User: The target is lipoate--protein ligase from unclassified Candidatus Bathyarchaeota.

Target sequence: MIGTSELKAQGGKLIRVECDVHERSNVVMRLIITGDFFLHPEEAIEELEGSLLMLRAEPEILTSHIQSFFAKEYTLVGAKPEDFVNAILNAISDAKAGKQ

Starting nanobody, numbered sequentially along the chain: QVQLQESGGGLVQPGGSLRLSCAASGSLFRKMAVGWYRQTPGNQRELVATITSLSVTSYADSLKGRFTISRENAENTVYLQMNSLKPEDTAIYYCKYVYLPSRGLVLEYWGQGTQVTVSS

Predicted structure:
């Protein structure tokens, strides 16, 4: 199930998410985050994307995971961790709604 | 180029325990997510448990804390500890490894399966 979202963060930066959620198992099979926010080190976005693989696509689980990820030492400008939570949850919700 | 080796299946009495292992070759294990699935004849594979590359775990609701997934990165191995086994847990158990070698490309590898049989 494919879902997408686009969100303007409080800092004015864009966050886009595309995801694929496996219908029967309800796990994230792929998730891509793009946008004009600044996140350092450069590999951090790929680490976040990779860390979401096989995670249950449930709001509480996703929220806790993303918040724990950003609790590490990263430099994030133009967005806050909750903006990523909201963008990802919106993409997951879109994926599930598209299968009505 | 990931090679998977499953082990630990077998025959047990109800209430017994088994520990399944899924070992992967290569240096990419730390970046992999792993799921344990099971399948009975005539049915689709069902997800039992998952562990992410950051060791976040989840379980199928029906298992009620009887199963525990864990990973040991030093041994490139994921374990499934199965306690309080019931006849309905009889199935072929498969591990699946998943990782992201580049953005937008996800690779999946399935094990060959190990039989678990719980009989009175």
């Amino acid at each position: 199930m494919i879902g997408t979202s686009e969100l303007k963060a409080q800092g004015g930066k864009l966050i886009r998410v595309e995801c694929d959620v496996h219908e029967r198992s309800n796990v994230v099979m792929r998730l891509i985050i793009t946008g004009d926010f600044f996140l350092h080190p450069e590999e951090a976005i790929e680490e976040l994307e990779g860390s979401l693989l096989m995670l249950r696509a449930e709001p509480e689980i996703l929220t806790s995971h993303i918040q724990s990820f950003f609790a590490k030492e990263y430099t994030l400008v133009g967005a806050k961790p909750e903006d990523f939570v909201n963008a990802i949850l919106n993409a997951i919700s879109d994926a599930k709604a598209g299968k009505q | 180029q990931v090679q998977l080796q499953e082990s630990g299946g077998g025959l047990v009495q109800p209430g017994g325990s088994l520990r399944l292992s899924c070992a992967a070759s290569g240096s990419l294990f730390r970046k992999m997510a792993v799921g344990w699935y099971r399948q009975t004849p005539g049915n689709q594979r069902e997800l039992v448990a998952t562990i992410t590359s950051l060791s976040v775990t989840s379980y199928a609701d029906s298992l009620k804390g009887r199963f525990t997934i864990s990973r040991e990165n030093a041994e490139n191995t994921v374990y499934l500890q199965m306690n309080s086994l019931k006849p309905e847990d009889t199935a072929i158990y498969y591990c699946k490894y998943v990782y992201l070698p580049s953005r937008g490309l996800v690779l999946e590898y399935w094990g060959q399966g190990t039989q678990v049989t719980v009989s009175s």

All structures and outcomes here are computed predictions, not measurements, and real binding may differ.

What does L54E/G104Y do to the binder?

Advisor: This variant is predicted to bind about as well as the starting design. In CDR2, Glu54 rests against target Ser51 just as leucine does. In CDR3, Gly104 only grazes target Arg30 and Ile32, whereas tyrosine lies against Ile32. Nearby binder residues gain contacts with target Met29 and Leu53 and lose one with Glu49, with no net benefit. The starting design remains the parent sequence.

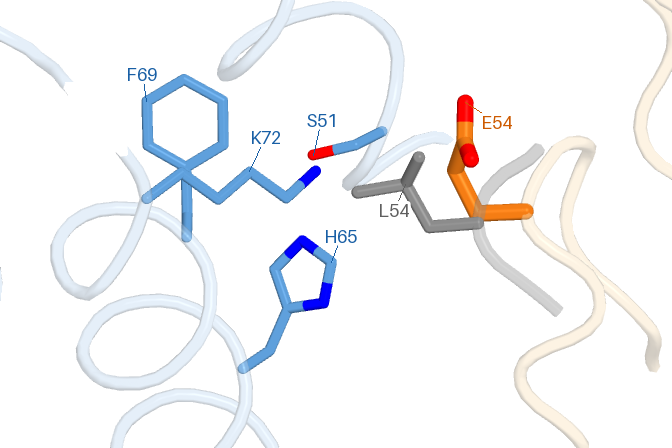
L54E beside target Ser51, His65, Phe69 and Lys72, with the old side chain gray, the new one orange and target residues blue. These views use one predicted model apiece and draw its polar contacts as dashes; only those that persist from model to model count as bonds in the text.

User: What about V56I?

Advisor: It performs on a par with the parent sequence in silico. Val56 in CDR2 contacts target Leu55, and isoleucine, one carbon larger, also reaches target His65. The added reach makes no clear difference in this background, so valine stays.

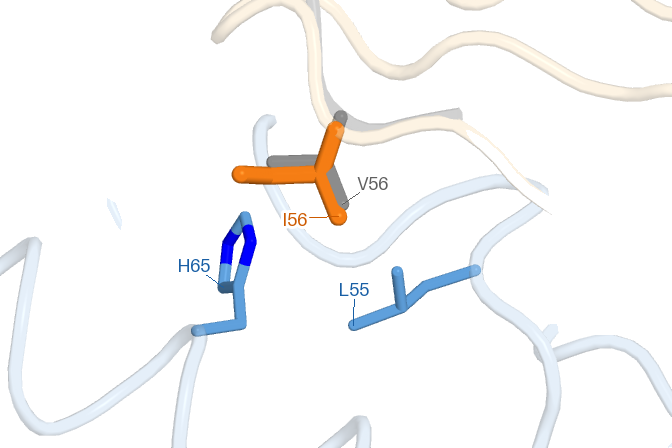
V56I with target Leu55 and His65.

User: How does L54Y fare?

Advisor: It is predicted to bind better. Where leucine meets only target Ser51, tyrosine keeps that contact, lies against target His65 and Phe69, and hydrogen-bonds to target Glu47. An aromatic ring tipped with a hydroxyl probably suits this helical surface because it can engage both the rings and the carboxylate, as neither leucine nor glutamate does. L54Y joins the parent sequence.

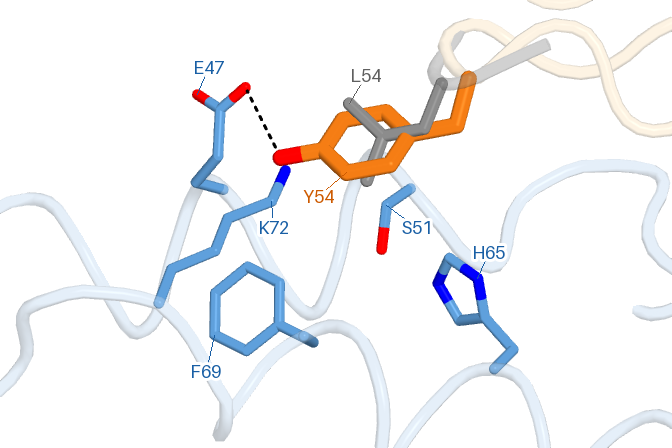
L54Y among target Glu47, Ser51, His65, Phe69 and Lys72.

User: And V98L, in CDR3?

Advisor: Predicted binding is essentially unchanged. Valine touches target Met54, while the longer leucine spreads across target Met29, Leu53 and Met54. The hydrophobic patch accommodates it, but wider coverage brings no evident advantage here, and the substitution is set aside.

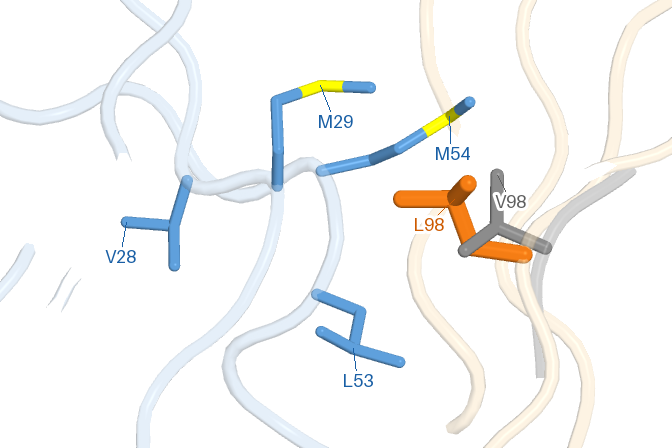
V98L near target Val28, Met29, Leu53 and Met54.

User: What happens with V56I now that the binder has Tyr54?

Advisor: This time it outperforms the parent sequence in silico. Isoleucine again adds target His65 to valine's contact with Leu55, and binder framework residue Tyr37 picks up a contact with target Met54. Binder Tyr54 also leans on His65, so the two CDR2 side chains may reinforce each other, which could explain why the same substitution is neutral alongside Leu54. Ile56 is carried forward.

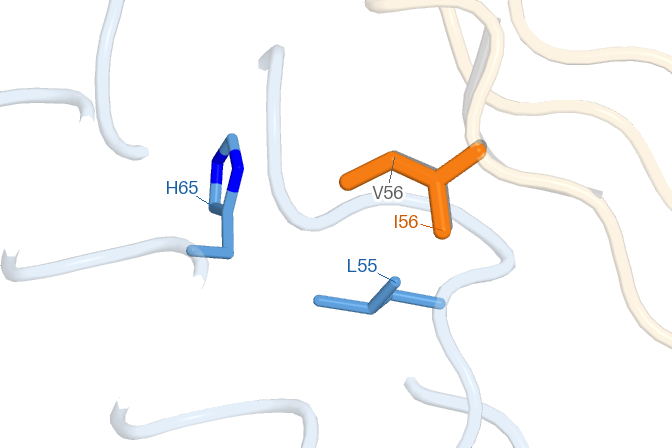
V56I next to target Leu55 and His65.

User: What is the effect of T50I?

Advisor: The variant is predicted to bind far worse. Thr50 in CDR2 sits against target Met54 and hydrogen-bonds to its backbone. Isoleucine still touches Met54 and adds target Val27, but it has no hydroxyl to make that bond. Binder Leu100 also loses contact with target Gly50. The likely cost is a backbone polar group left without its partner, which extra hydrophobic contact does not repay. Thr50 stays.

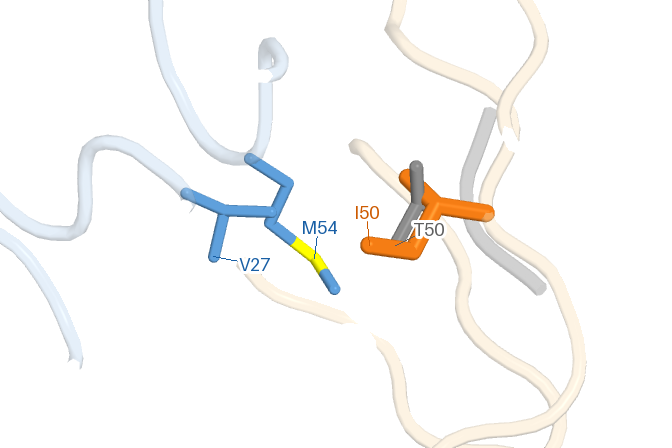
T50I with target Val27 and Met54.

User: How about L28N/S53T/V98L together?

Advisor: The combination is predicted to bind better. Position 28 in CDR1 has no lasting contact with the target as either residue, and position 53 in CDR2 only skims target Gly50 and Ser51 before and after. Leu98 again extends from target Met54 to Met29 and Leu53. Binder Val106 gains target Leu53, while binder Tyr37 loses Met54.

The most visible change is around Leu98, yet V98L alone is neutral in an earlier background, so no single substitution can take the credit. All three enter the parent sequence.

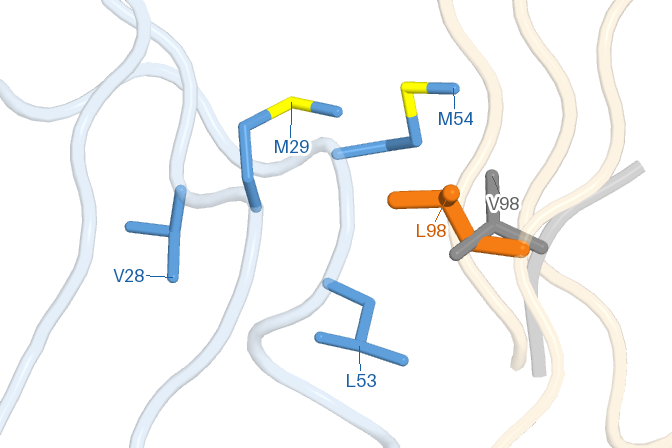
V98L alongside target Val28, Met29, Leu53 and Met54.

User: What does Y59R/L98R/V106S do?

Advisor: It underperforms by a wide margin in silico. Binder Tyr59 hydrogen-bonds through its backbone to target Arg56, which Arg59 hardly reaches. Arg98 gains a hydrogen bond to the backbone of target Met29 and still touches Met29 and Met54, but gives up Leu53. Ser106 loses valine's close fit against target Arg30 and Leu53, and binder Arg103 loses target Ile45.

Putting charged and polar groups on a hydrophobic patch plausibly hurts, as might placing one arginine near another, but the effects cannot be separated. None is kept.

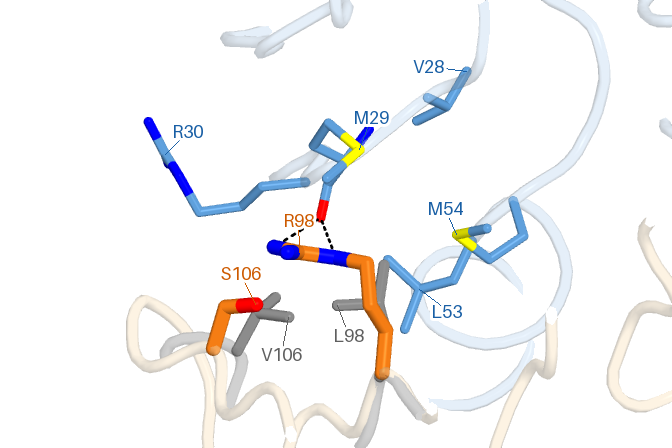
L98R/V106S with target Val28, Met29, Arg30, Leu53 and Met54.

User: And T52R/Y54L, both in CDR2?

Advisor: This variant is predicted to bind much worse. In the parent sequence, Thr52 rests on target Leu55, while Tyr54 hydrogen-bonds to target Glu47 and Lys72 and contacts Ser51, His65 and Phe69. The variant cannot be placed reliably on the target, so its new contacts are unknown. A bulky arginine may crowd the interface just as the tyrosine's interactions disappear, though that is conjecture. The parent sequence stands.

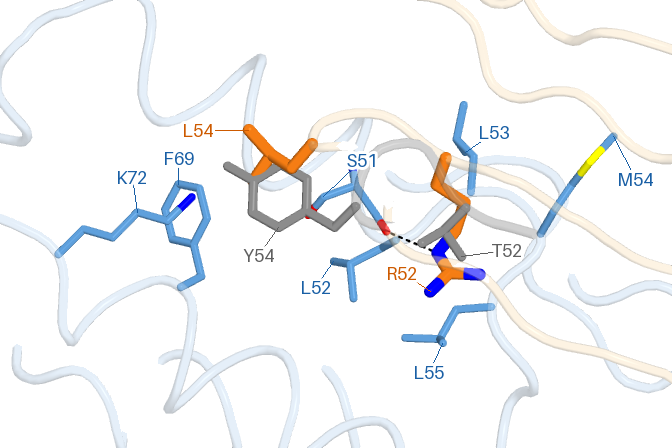
T52R/Y54L in the vicinity of target Ser51, Leu53, Met54, Leu55, Phe69 and Lys72.

User: What comes of I56A?

Advisor: It strongly underperforms in silico. Isoleucine spans target Leu55 and His65, whereas alanine only brushes Leu55. A methyl group seems too short to fill this space, which fits the order seen with binder Tyr54 present: isoleucine is ahead of valine and far ahead of alanine. Ile56 is retained.

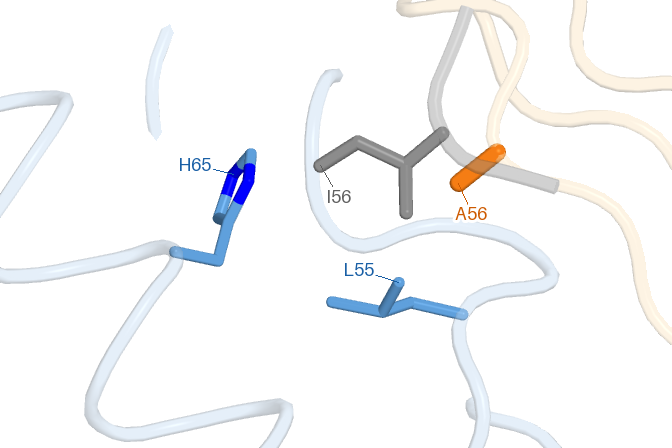
I56A beside target Leu55 and His65.

User: How does T52S/P101A compare?

Advisor: It outperforms the parent sequence in silico. Thr52 sits against target Leu55, while the smaller serine makes only glancing contact with target Ser51, Leu53 and Leu55. Position 101 in CDR3 scarcely touches target Glu46 as either proline or alanine. Binder Leu100 gains contact with Glu46, and binder Tyr54 loses its hydrogen bond to target Lys72.

These contacts do not readily explain the gain. Removing proline might let CDR3 settle differently, but neither substitution is tested alone. Both are carried forward.

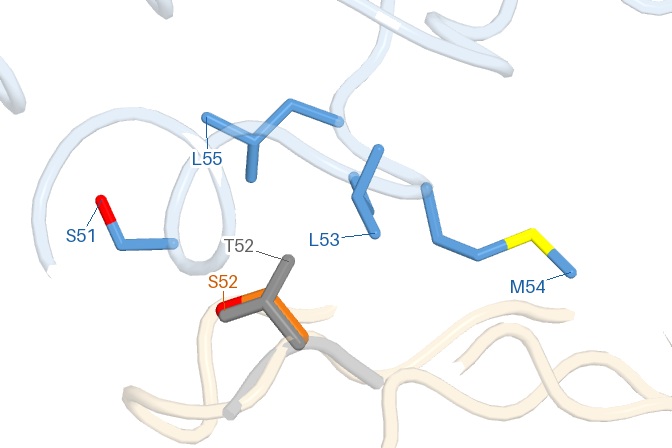
T52S near target Ser51, Leu53, Met54 and Leu55.

User: What about T53N?

Advisor: It is predicted to bind about equally well. Asparagine, like threonine, only grazes target Gly50 and Ser51, suggesting that this CDR2 position has some freedom among small polar residues. The parent sequence keeps Thr53.

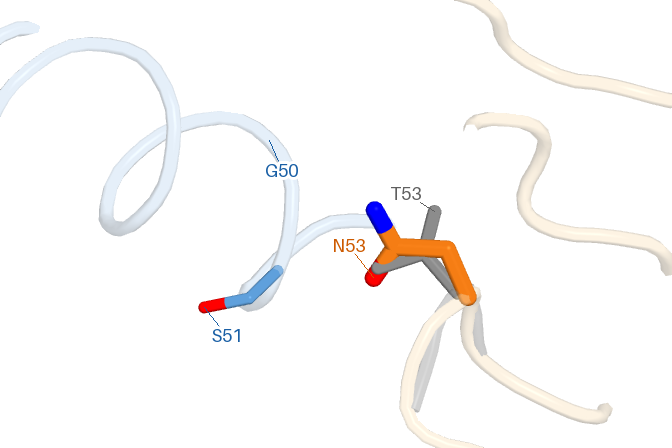
T53N with target Gly50 and Ser51.

User: What does Y54L/L98V do?

Advisor: With these two starting residues restored, the variant is predicted to bind worse. Leu54 touches target Ser51 and His65 but lacks tyrosine's hydrogen bond to Glu47 and its contact with Phe69. Val98 holds on to target Leu53 and Met54 but falls short of Met29. Either loss could contribute, and neither substitution is adopted.

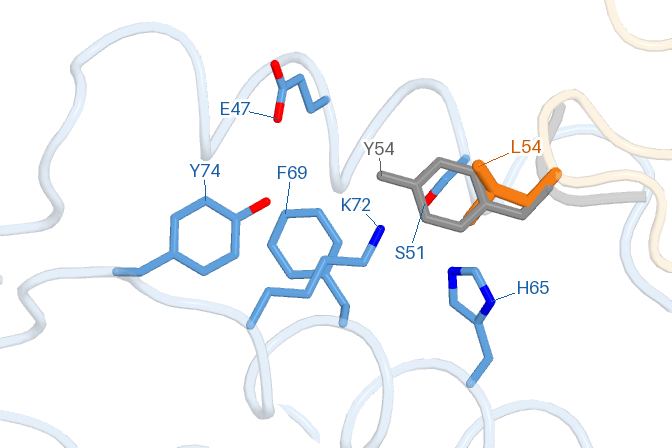
Y54L among target Glu47, Ser51, His65, Phe69, Lys72 and Tyr74.

User: And G35E/S58G?

Advisor: The pair underperforms severely in silico. In the parent sequence, Gly35 in CDR1 lies just within reach of target Met54, and Ser58 in CDR2 rests against target Arg56. No dependable binding arrangement emerges for the variant, so any explanation is tentative. Glutamate may force bulk and charge into the space around Met54, while glycine removes the side chain next to Arg56. The parent sequence is unchanged.

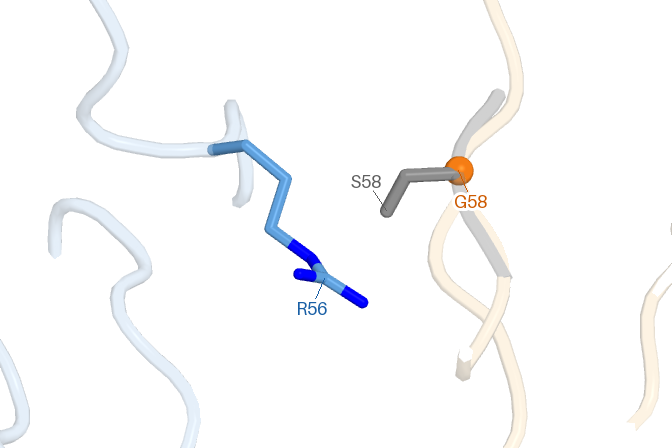
S58G beside target Arg56, with the variant overlaid on the pose of the parent sequence.

User: How does G35S/V106A turn out?

Advisor: It is predicted to bind far worse. Ser35 makes fuller contact with target Met54 than glycine does. Ala106 only skims target Met29 and Leu53, where valine fits against Arg30 and Leu53, and binder Leu100 loses target Glu46. Serine may crowd the methionine, or alanine may leave a gap. Every variant altering binder position 35 or 106 fares badly, but always with another substitution present, so the cause remains open. Gly35 and Val106 stay.

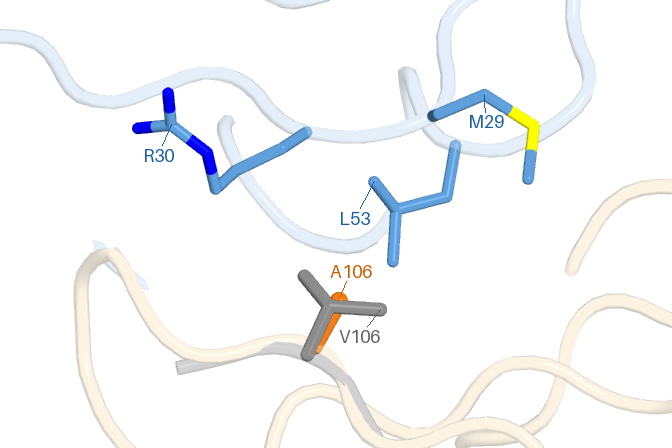
V106A with target Met29, Arg30 and Leu53.

User: What is the result of T53S/Y54L?

Advisor: It underperforms the parent sequence in silico. Ser53 stays at the fringe of target Gly50 and Ser51, as threonine does. Leu54 keeps only target Ser51, losing His65, Phe69 and the hydrogen bond to Glu47. Since L54Y helps on its own earlier, losing the tyrosine is the likelier cause. Neither substitution is kept.

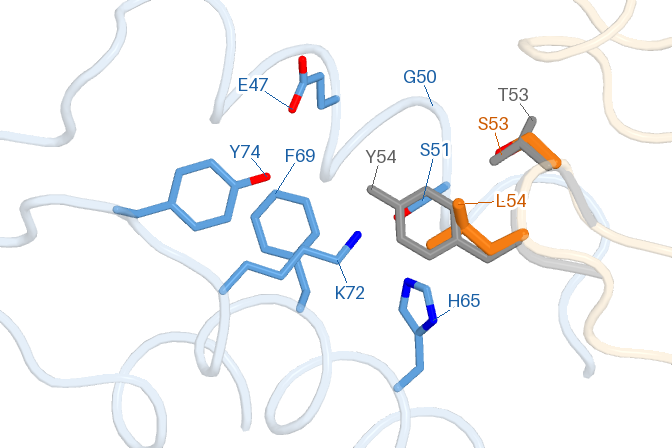
T53S/Y54L near target Glu47, Gly50, Ser51, His65, Phe69, Lys72 and Tyr74.

User: Which design is best overall?

Advisor: The one carrying L28N/T52S/S53T/L54Y/V56I/V98L/P101A. It is predicted to bind far better than the starting nanobody, and its interface is modelled with confidence.

Its sequence: QVQLQESGGGLVQPGGSLRLSCAASGSNFRKMAVGWYRQTPGNQRELVATISTYSITSYADSLKGRFTISRENAENTVYLQMNSLKPEDTAIYYCKYLYLASRGLVLEYWGQGTQVTVSS

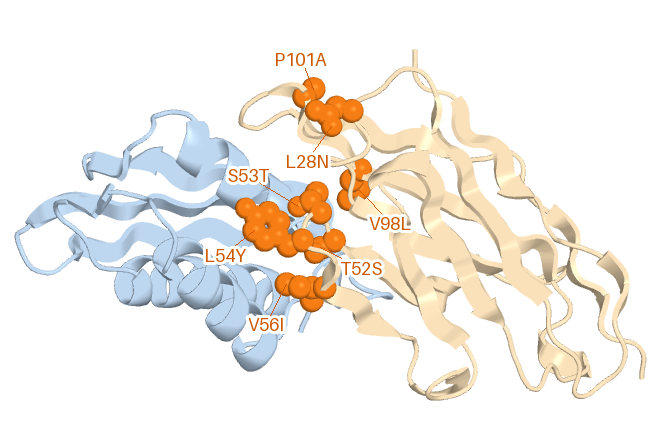
The whole final complex, with the target pale blue, the binder pale orange and side chains that differ from the start as orange spheres.

User: What does this target want from a binder?

Advisor: The predictions favor a snug, largely hydrophobic fit around the target loop holding Leu53, Met54 and Leu55. Binder Ala33, Lys96 and Leu98 surround Met54, Val106 meets Leu53, and Thr50 supplies a hydroxyl for the loop's backbone. On the neighboring helices they favor tyrosine at binder position 54, linking target Glu47, His65 and Phe69, together with isoleucine at 56. Thr50, Tyr54 and Ile56 have the clearest support from single substitutions.

Polar contacts complete the modelled interface, although none is probed alone. Binder Arg30 and Arg103 form salt bridges with target Glu47 and Glu49 respectively, binder Gln44 hydrogen-bonds to target Arg24, and binder Ser58 and Tyr59 engage target Arg56.

The predictions argue against trading the hydroxyl at binder position 50 for hydrophobic bulk, or shrinking 54 or 56. Less certainly, because the evidence comes from combined substitutions, they favor keeping glycine at 35, a small residue at 52, an aliphatic side chain at 98 and valine at 106.